User: My target is thioredoxin from Arachis: MCGTAITEINETQFNDTVLKANRSVLVEFVANWCGPCRLISPTMESLTQEYEDRLTVTKVDHDANPRLIEEYKVYELPTLIHFKNGQEVPESRRESAITKVKLKDYVDALLESISIS

The starting design is this 72-residue minibinder: DDEDDDDYDERVEAYLELNQRELYELIREGVQAGMSAREIYRRVRRRGKTKQQRKYAKNYFRYHYRRLARLR

Backbone model:
């Protein structure tokens, strides 16, 4: 349990880490200059550790990964997208600044959706 | 510590007041119209009402202008 639970990935790793994953992946798009991204960072790490057995959480640097930003049309930071079975889950986006309560509600709803078959 | 949560929420609301999609569209439209980088930046920066919002808008402009200008 040493180190961070959230792995940063880039464009060359995205396909294998996110799209070919055999479980749900939550991708967080962030940037080092993004104040609202820093506000949620501790909560994201906590939630990642709590749910590591059911959900993989990754982050993508907005500035370093222009192809992913263009492909997924990331115009607001932070942006959270749930991927499952190699695809963006419809209506899974959460964009822009978010409170701790709403972030937890978002993740809880996400986890309920992957538990229901 | 709960008092820090109130300050956190206020900071979130301040960032939400800065409409990021509007910033994107200002940059995209300005590039398409052939406006200079300086003129587009002025329009983007004016959307920020606080120092924190203006700093965010500056970095947002820097990233998106460079990319959109190269795609012409």
């Amino acid at each position: 349990m040493c180190g961070t639970a959230i792995t940063e990935i880039n464009e060359t790793q995205f396909n294998d880490t996110v799209l070919k994953a055999n479980r749900s992946v939550l991708v967080e798009f962030v940037a080092n200059w993004c104040g609202p991204c820093r506000l949620i960072s501790p909560t994201m790490e906590s939630l990642t550790q709590e749910y590591e057995d059911r959900l993989t959480v990754t982050k993508v640097d907005h500035d370093a990964n222009p192809r992913l930003i263009e492909e997924y049309k990331v115009y607001e930071l932070p942006t959270l997208i749930h991927f499952k079975n190699g695809q963006e889950v419809p209506e899974s986006r959460r964009e822009s600044a978010i409170t701790k309560v709403k972030l937890k509600d978002y993740v809880d709803a996400l986890l309920e959706s992957i538990s229901i078959s | 510590d709960d008092e820090d949560d109130d300050d956190y929420d206020e900071r979130v609301e301040a960032y939400l007041e800065l409409n990021q999609r509007e910033l994107y569209e200002l940059i995209r439209e300005g590039v398409q119209a052939g406006m200079s980088a300086r003129e587009i930046y002025r329009r983007v920066r004016r959307r920020g009402k606080t120092k924190q919002q203006r700093k965010y808008a500056k970095n947002y402009f820097r990233y998106h202008y460079r990319r959109l200008a190269r795609l012409r």

How does it sit on the target?

Model: Binder helix 1 lies against the target's Pro36, Leu39 and Ala97 to Lys100. Helix 2 meets target Tyr75 to Leu77, Glu95 and Ser96, while helix 4 covers target Trp33, Cys34, Pro36, His62 and Asp63. Every structure and binding outcome here is computed, not measured.

User: Binder Gln20 touches target Glu76 and hydrogen-bonds to Ser96 and the Leu77 backbone; binder Arg67 grazes Pro66 and Glu70. Is Q20I/R67Q worth synthesizing for tighter binding?

Model: No, it is predicted to bind far worse, and no reliable pose emerges. Isoleucine cannot make glutamine's hydrogen bonds, a plausible cause, though Arg67 changes too.

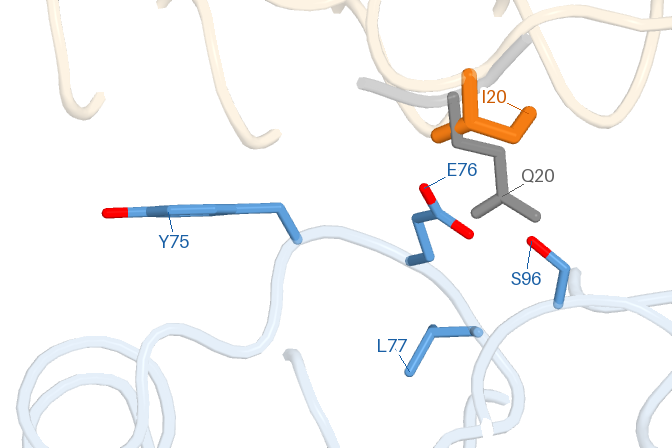
Q20I near target Glu76, Leu77 and Ser96, with the old side chain gray, the new one orange and target residues blue. The close-ups each come from a single predicted structure, whose polar contacts are dashed; the discussion ignores those that don't recur across predictions.

User: Binder Arg21 forms salt bridges with target Glu76 and Glu95; binder Tyr60 rests on Trp33 and hydrogen-bonds to the Tyr75 backbone. Does R21E/Y60R improve or worsen binding?

Model: It worsens predicted binding greatly, leaving the pose uncertain. Putting an acid beside acids and removing a ring from Trp33 could both contribute.

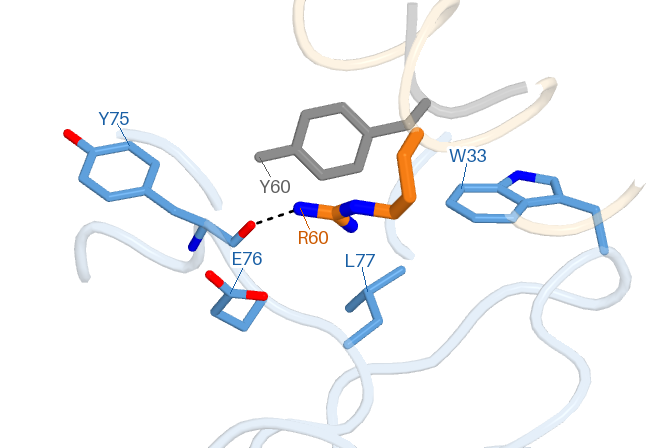
Y60R near target Trp33 and Tyr75.

User: Binder Tyr56 packs against target Trp33, Cys34 and Pro36, and binder Asn59 against Trp33. What's the effect of Y56M/N59Y?

Model: Strongly negative in the prediction, with no dependable pose. Flexible methionine may cover this patch poorly, or tyrosine may crowd position 59.

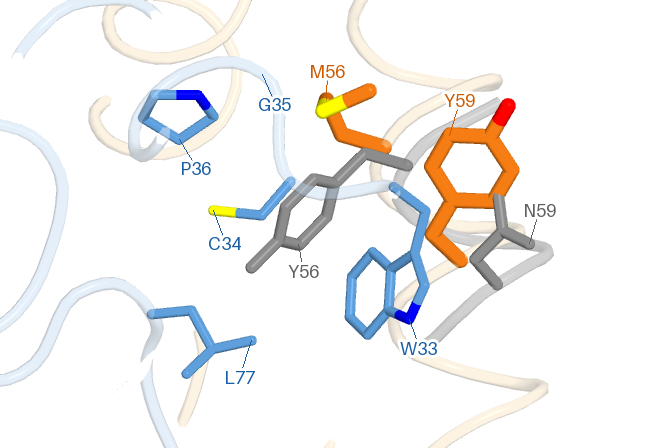
Y56M/N59Y laid onto the starting pose, near target Trp33, Cys34 and Pro36.

User: Is Y24M/Y56W worth making? Binder Tyr24 leans on target Tyr75, and Tyr56 covers that Trp33 patch.

Model: No, it is expected to bind worse. Trp56 keeps the same partners, but Met24 has no lasting contact. Binder Tyr15 and Tyr63 gain packing, while Leu16 loses target Ala97 and Arg21 loses Glu76. The bulkier ring may shift the binder, or the lost Tyr75 contact may matter.

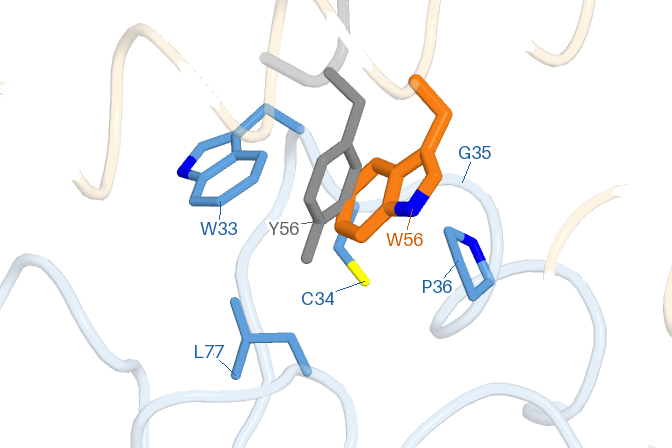
Y56W near target Trp33, Cys34 and Pro36.

User: Binder Asp5 pairs with target Lys100, and binder Asp9 brushes Thr99. Does D5S/D9S help or hurt?

Model: Neither; it looks neutral in the prediction, so the starting design remains the current lead. Neither serine holds a contact, while binder Tyr8 gains a hydrogen bond to the Lys100 backbone. The salt bridge seems dispensable, or that bond compensates.

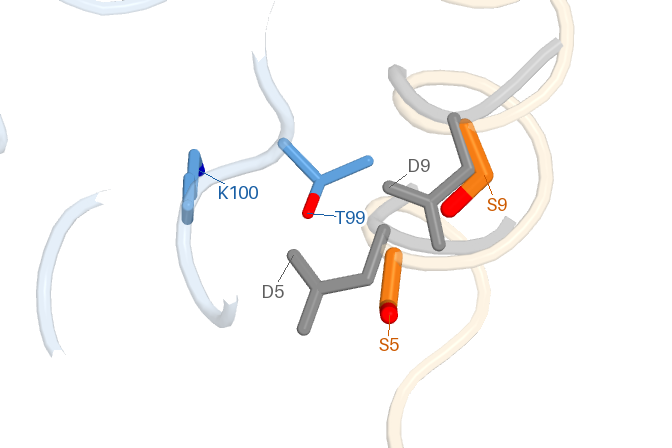
D5S/D9S near target Thr99 and Lys100.

User: Binder Tyr8 touches target Leu39, Thr99 and Lys100, Arg11 touches Leu39, Leu16 touches Ala97, and Tyr63 touches His62 and Asp63. What's the effect of Y8I/R11S/L16D/Y63D?

Model: Very negative, as modelled, and the binder finds no convincing placement. Stripping large side chains from two helices probably costs too much packing, but no single mutation can be blamed.

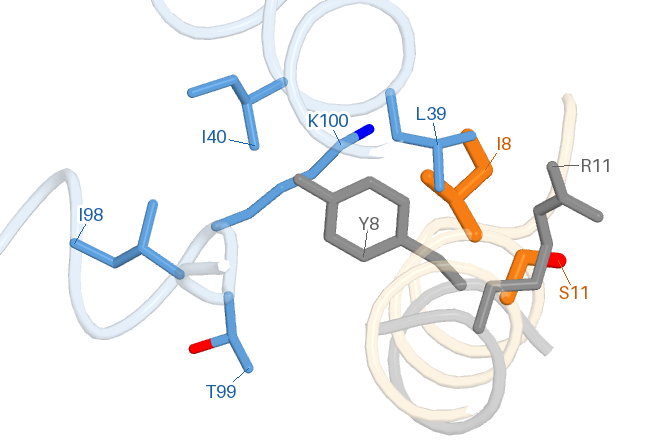
Y8I/R11S near target Leu39, Thr99 and Lys100.

User: Is L16I/Y60R worth synthesizing? It alters the binder's contacts with target Ala97, Trp33 and Tyr75.

Model: No, its predicted binding is far worse, again without a trustworthy pose. Y60R now appears in two such designs, suggesting that arginine replaces the ring poorly.

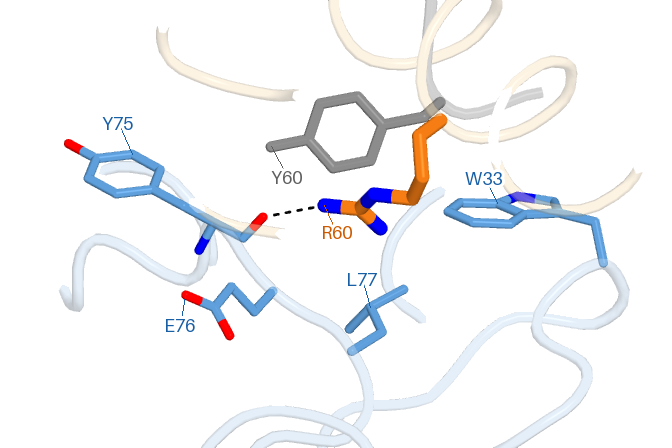
Y60R near target Trp33, Tyr75 and Leu77.

User: Binder Val12 nestles against target Ala97, Ile98 and Thr99, and Arg21 pairs with the two glutamates. Does V12L/R21Q improve or worsen binding?

Model: It worsens it sharply in the prediction, and the pose is unresolved. Leucine may overfill valine's space, and neutral glutamine cannot form salt bridges.

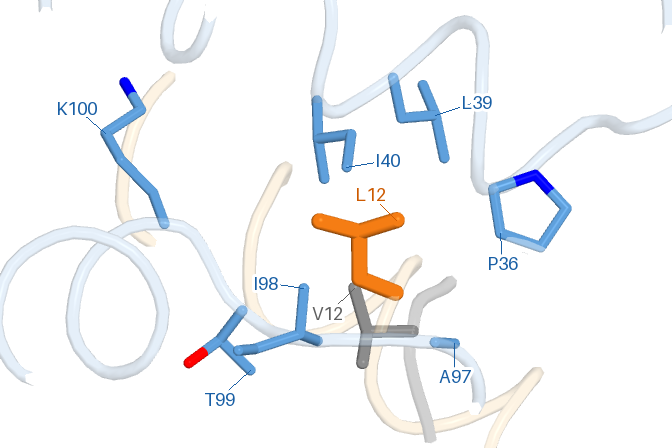
V12L near target Ala97, Ile98 and Thr99.

User: What's the effect of L16I/N59M, where the old binder residues touch target Ala97 and Trp33, respectively?

Model: Negative, as computed. Both new residues keep those partners, so the contacts don't explain the loss. The pose survives with Ile16, which further implicates Y60R in the earlier pairing.

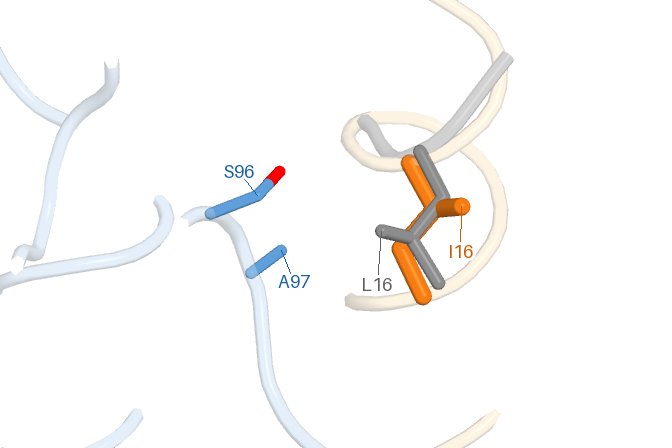
L16I near target Ser96 and Ala97.

User: Is R21E/Y63F worth making? Besides Arg21's salt bridges, it affects binder Tyr63, which packs against target His62 and Asp63 and hydrogen-bonds to the His62 backbone.

Model: No, it is predicted to bind worse. Phe63 keeps its packing and adds Trp33 but lacks the hydrogen bond. Glu21 sits near target Glu76 and Glu95, where repulsion is likely.

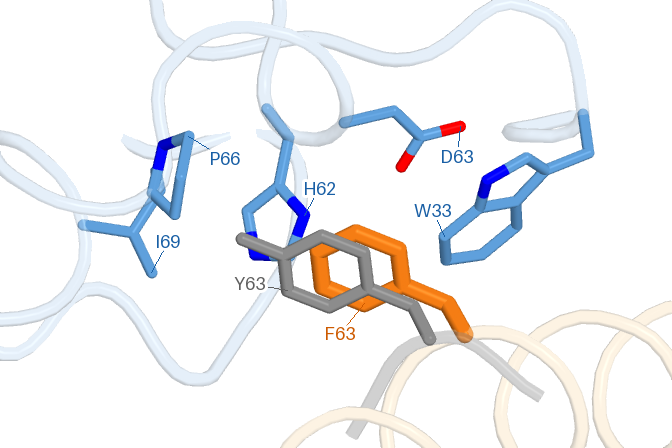
Y63F near target Trp33, His62 and Asp63.

User: Binder Asp9 skims target Thr99, and binder Arg11 lies on Leu39. Does D9N/R11L help or hurt?

Model: It improves predicted binding and becomes the current lead. Asn9 still only skims Thr99, and Leu11 packs against Leu39. A nonpolar partner plausibly suits that leucine better than a charged one, though neither mutation is tested alone.

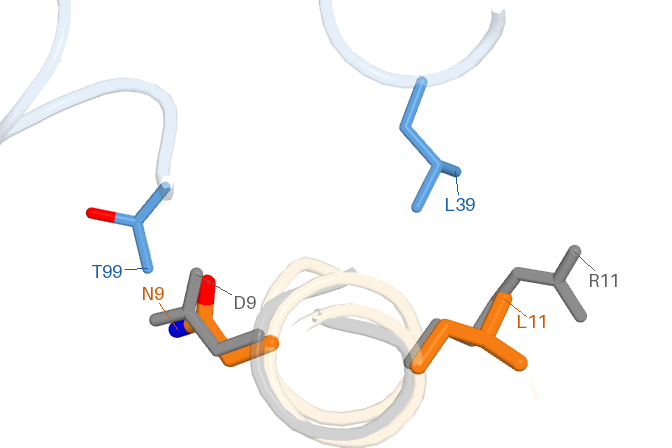
D9N/R11L near target Leu39 and Thr99.

User: In this lead, binder Tyr56 covers target Trp33, Cys34 and Pro36, while binder His64 hardly reaches His62 and Val74. What's the effect of Y56F/H64W?

Model: Positive in the prediction, so both mutations join the current lead. Phe56 keeps the same partners without a hydroxyl, and Trp64 packs against target Ile69 and Tyr75. The larger ring probably adds useful hydrophobic contact, although the credit cannot be divided.

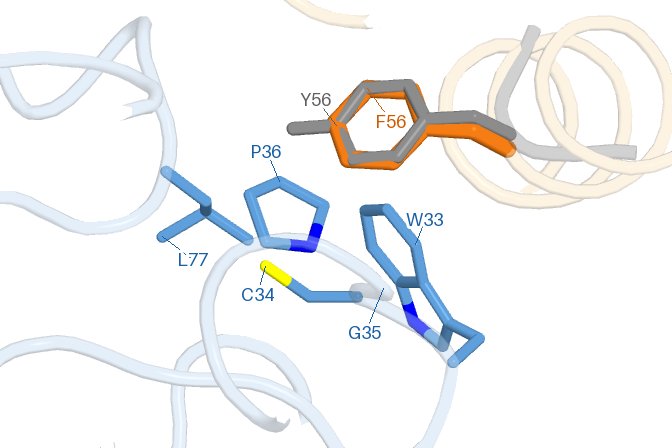
Y56F near target Trp33, Cys34 and Pro36.

User: Is F56Y/Y60V worth synthesizing? Both binder rings touch target Trp33, and Tyr60 bonds to the Tyr75 backbone.

Model: No, its modelled binding is weaker. Tyr56 keeps its partners and Val60 still touches Trp33, but the Tyr75 bond disappears. Despite gains elsewhere, binder Trp64 loses Ile69, and Arg67 loses a salt bridge the lead makes with Glu70. Tyr60 may help position helix 4.

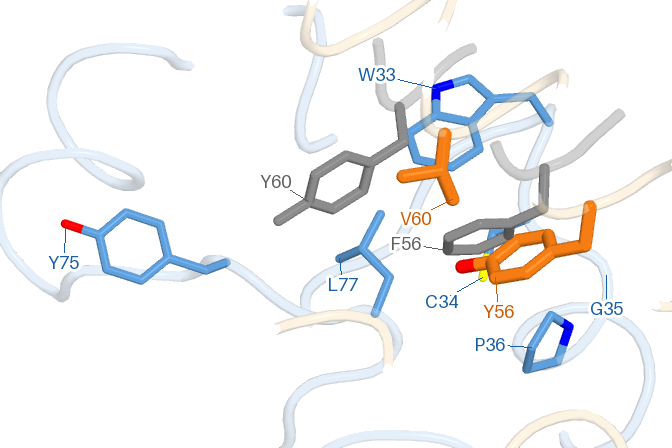
F56Y/Y60V near target Trp33, Pro36 and Tyr75.

User: Binder Asn9 grazes target Thr99, Val12 meets Ala97 to Thr99, Gln20 bonds to Leu77 and Ser96, and Phe56 covers the Trp33 patch. Does N9R/V12I/Q20N/F56Y improve or worsen binding?

Model: The prediction says it worsens it. Ile12 adds Leu39 and Tyr56 keeps its partners, but Arg9 holds no contact and binder Asp5 loses Lys100. Asn20 keeps the Leu77 bond and loses Ser96, perhaps because it is too short to reach both.

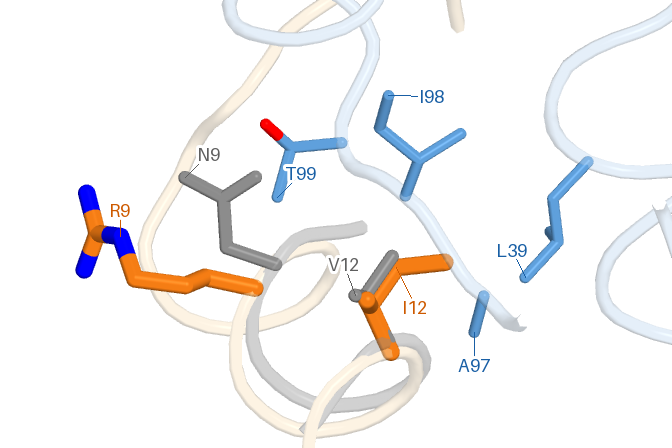
N9R/V12I near target Leu39, Ala97, Ile98 and Thr99.

User: What about V12A/L16E/Y60I/Y63F? Binder Val12 and Leu16 share target Ala97, Tyr60 holds Trp33 and Tyr75, and Tyr63 rests on His62 and Asp63.

Model: The predicted effect is negative. Ala12 retains only Ile98, Glu16 trades Ala97 for a salt bridge with target Arg94, and Phe63 adds Trp33. Ile60 loses the Tyr75 bond, and the Ile69 and Glu70 contacts vanish as they did with Val60. The gains apparently cannot offset these losses.

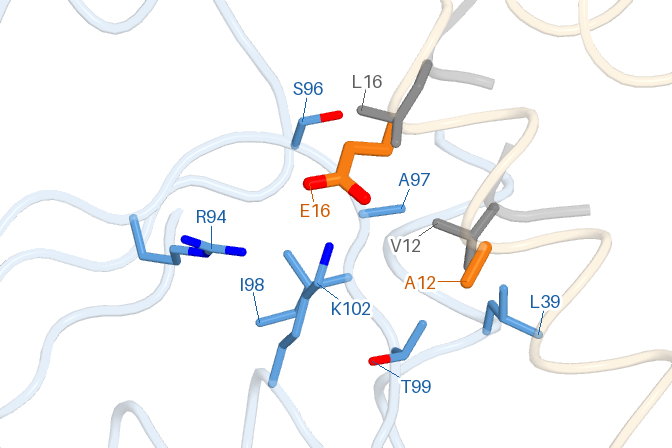
V12A/L16E near target Arg94, Ala97 and Ile98.

User: Binder Asp1, Glu3 and Gln32 have no stable target contacts, while Tyr24 leans on target Tyr75. Is D1G/E3L/Y24R/Q32R worth making?

Model: Yes, likely: predicted binding improves, making this the current lead. Arg24 keeps Tyr75, Leu3 brushes Leu39 and Lys100, and Gly1 and Arg32 stay clear. Binder Arg21 gains Tyr75, and Tyr63 gains Ile69. A more positive binder may suit the acidic patch around target Glu76, but no mutation is isolated.

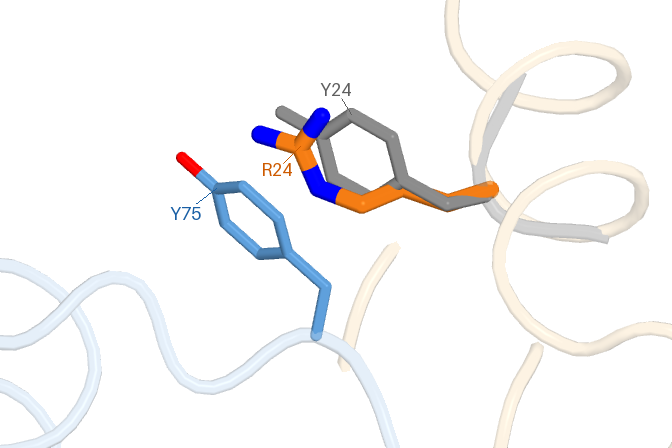
Y24R beside target Tyr75.

User: Binder Val12 sits against target Ala97 to Thr99, and Asn59 against Trp33. Does V12A/N59D help or hurt?

Model: It hurts predicted binding. Ala12 touches only Thr99, while Asp59 stays on Trp33. Binder Tyr8 shifts its backbone bond from Leu39 to Ile98, Trp64 gains His62, and Tyr63 loses Ile69. Alanine probably underfills the site, though the new charge may also matter.

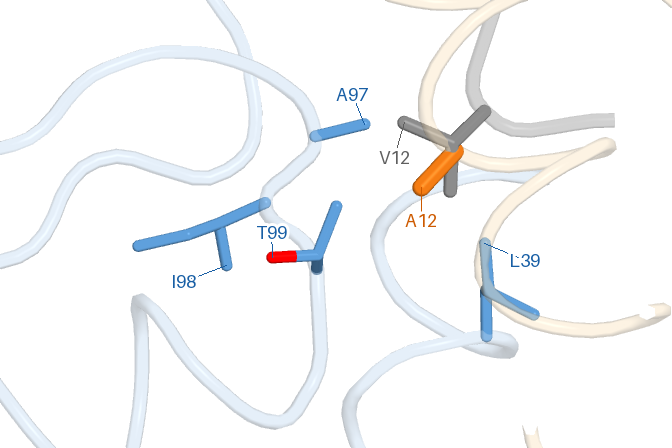
V12A near target Ala97, Ile98 and Thr99.

User: Which design is best overall?

Model: The current lead, carrying D1G/E3L/D9N/R11L/Y24R/Q32R/Y56F/H64W, has a confident modelled interface and is predicted to bind far better than the start: GDLDDDDYNELVEAYLELNQRELRELIREGVRAGMSAREIYRRVRRRGKTKQQRKFAKNYFRYWYRRLARLR

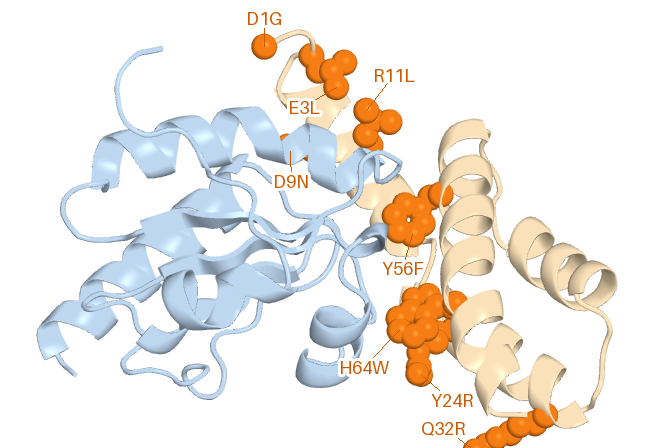
The final complex, with the target pale blue, the binder pale orange and changed side chains as orange spheres.

User: What does this target want from a binder?

Model: Mutations come in groups, so single-position preferences are inferences. On binder helix 1, the predictions favor Tyr8, Leu11 and Tyr15 around target Leu39, with medium-sized Val12 and Leu16 against the Ala97 stretch. Asp5's salt bridge looks optional.

On helix 2, they favor Gln20 for its two hydrogen bonds, positive Arg21 facing target Glu76 and Glu95, and a residue that reaches Tyr75, such as Arg24.

On helix 4, they favor aromatic rings: Phe56 and Tyr60 on target Trp33, with Tyr60 also bonding to the Tyr75 backbone, and Tyr63 and Trp64 around Ile69. Asn59 rests on Trp33, and Arg67 pairs with Glu70.

They disfavor removing the charge at binder position 21 or reversing it, resizing Val12, and replacing Gln20 or Tyr60, especially the latter with arginine.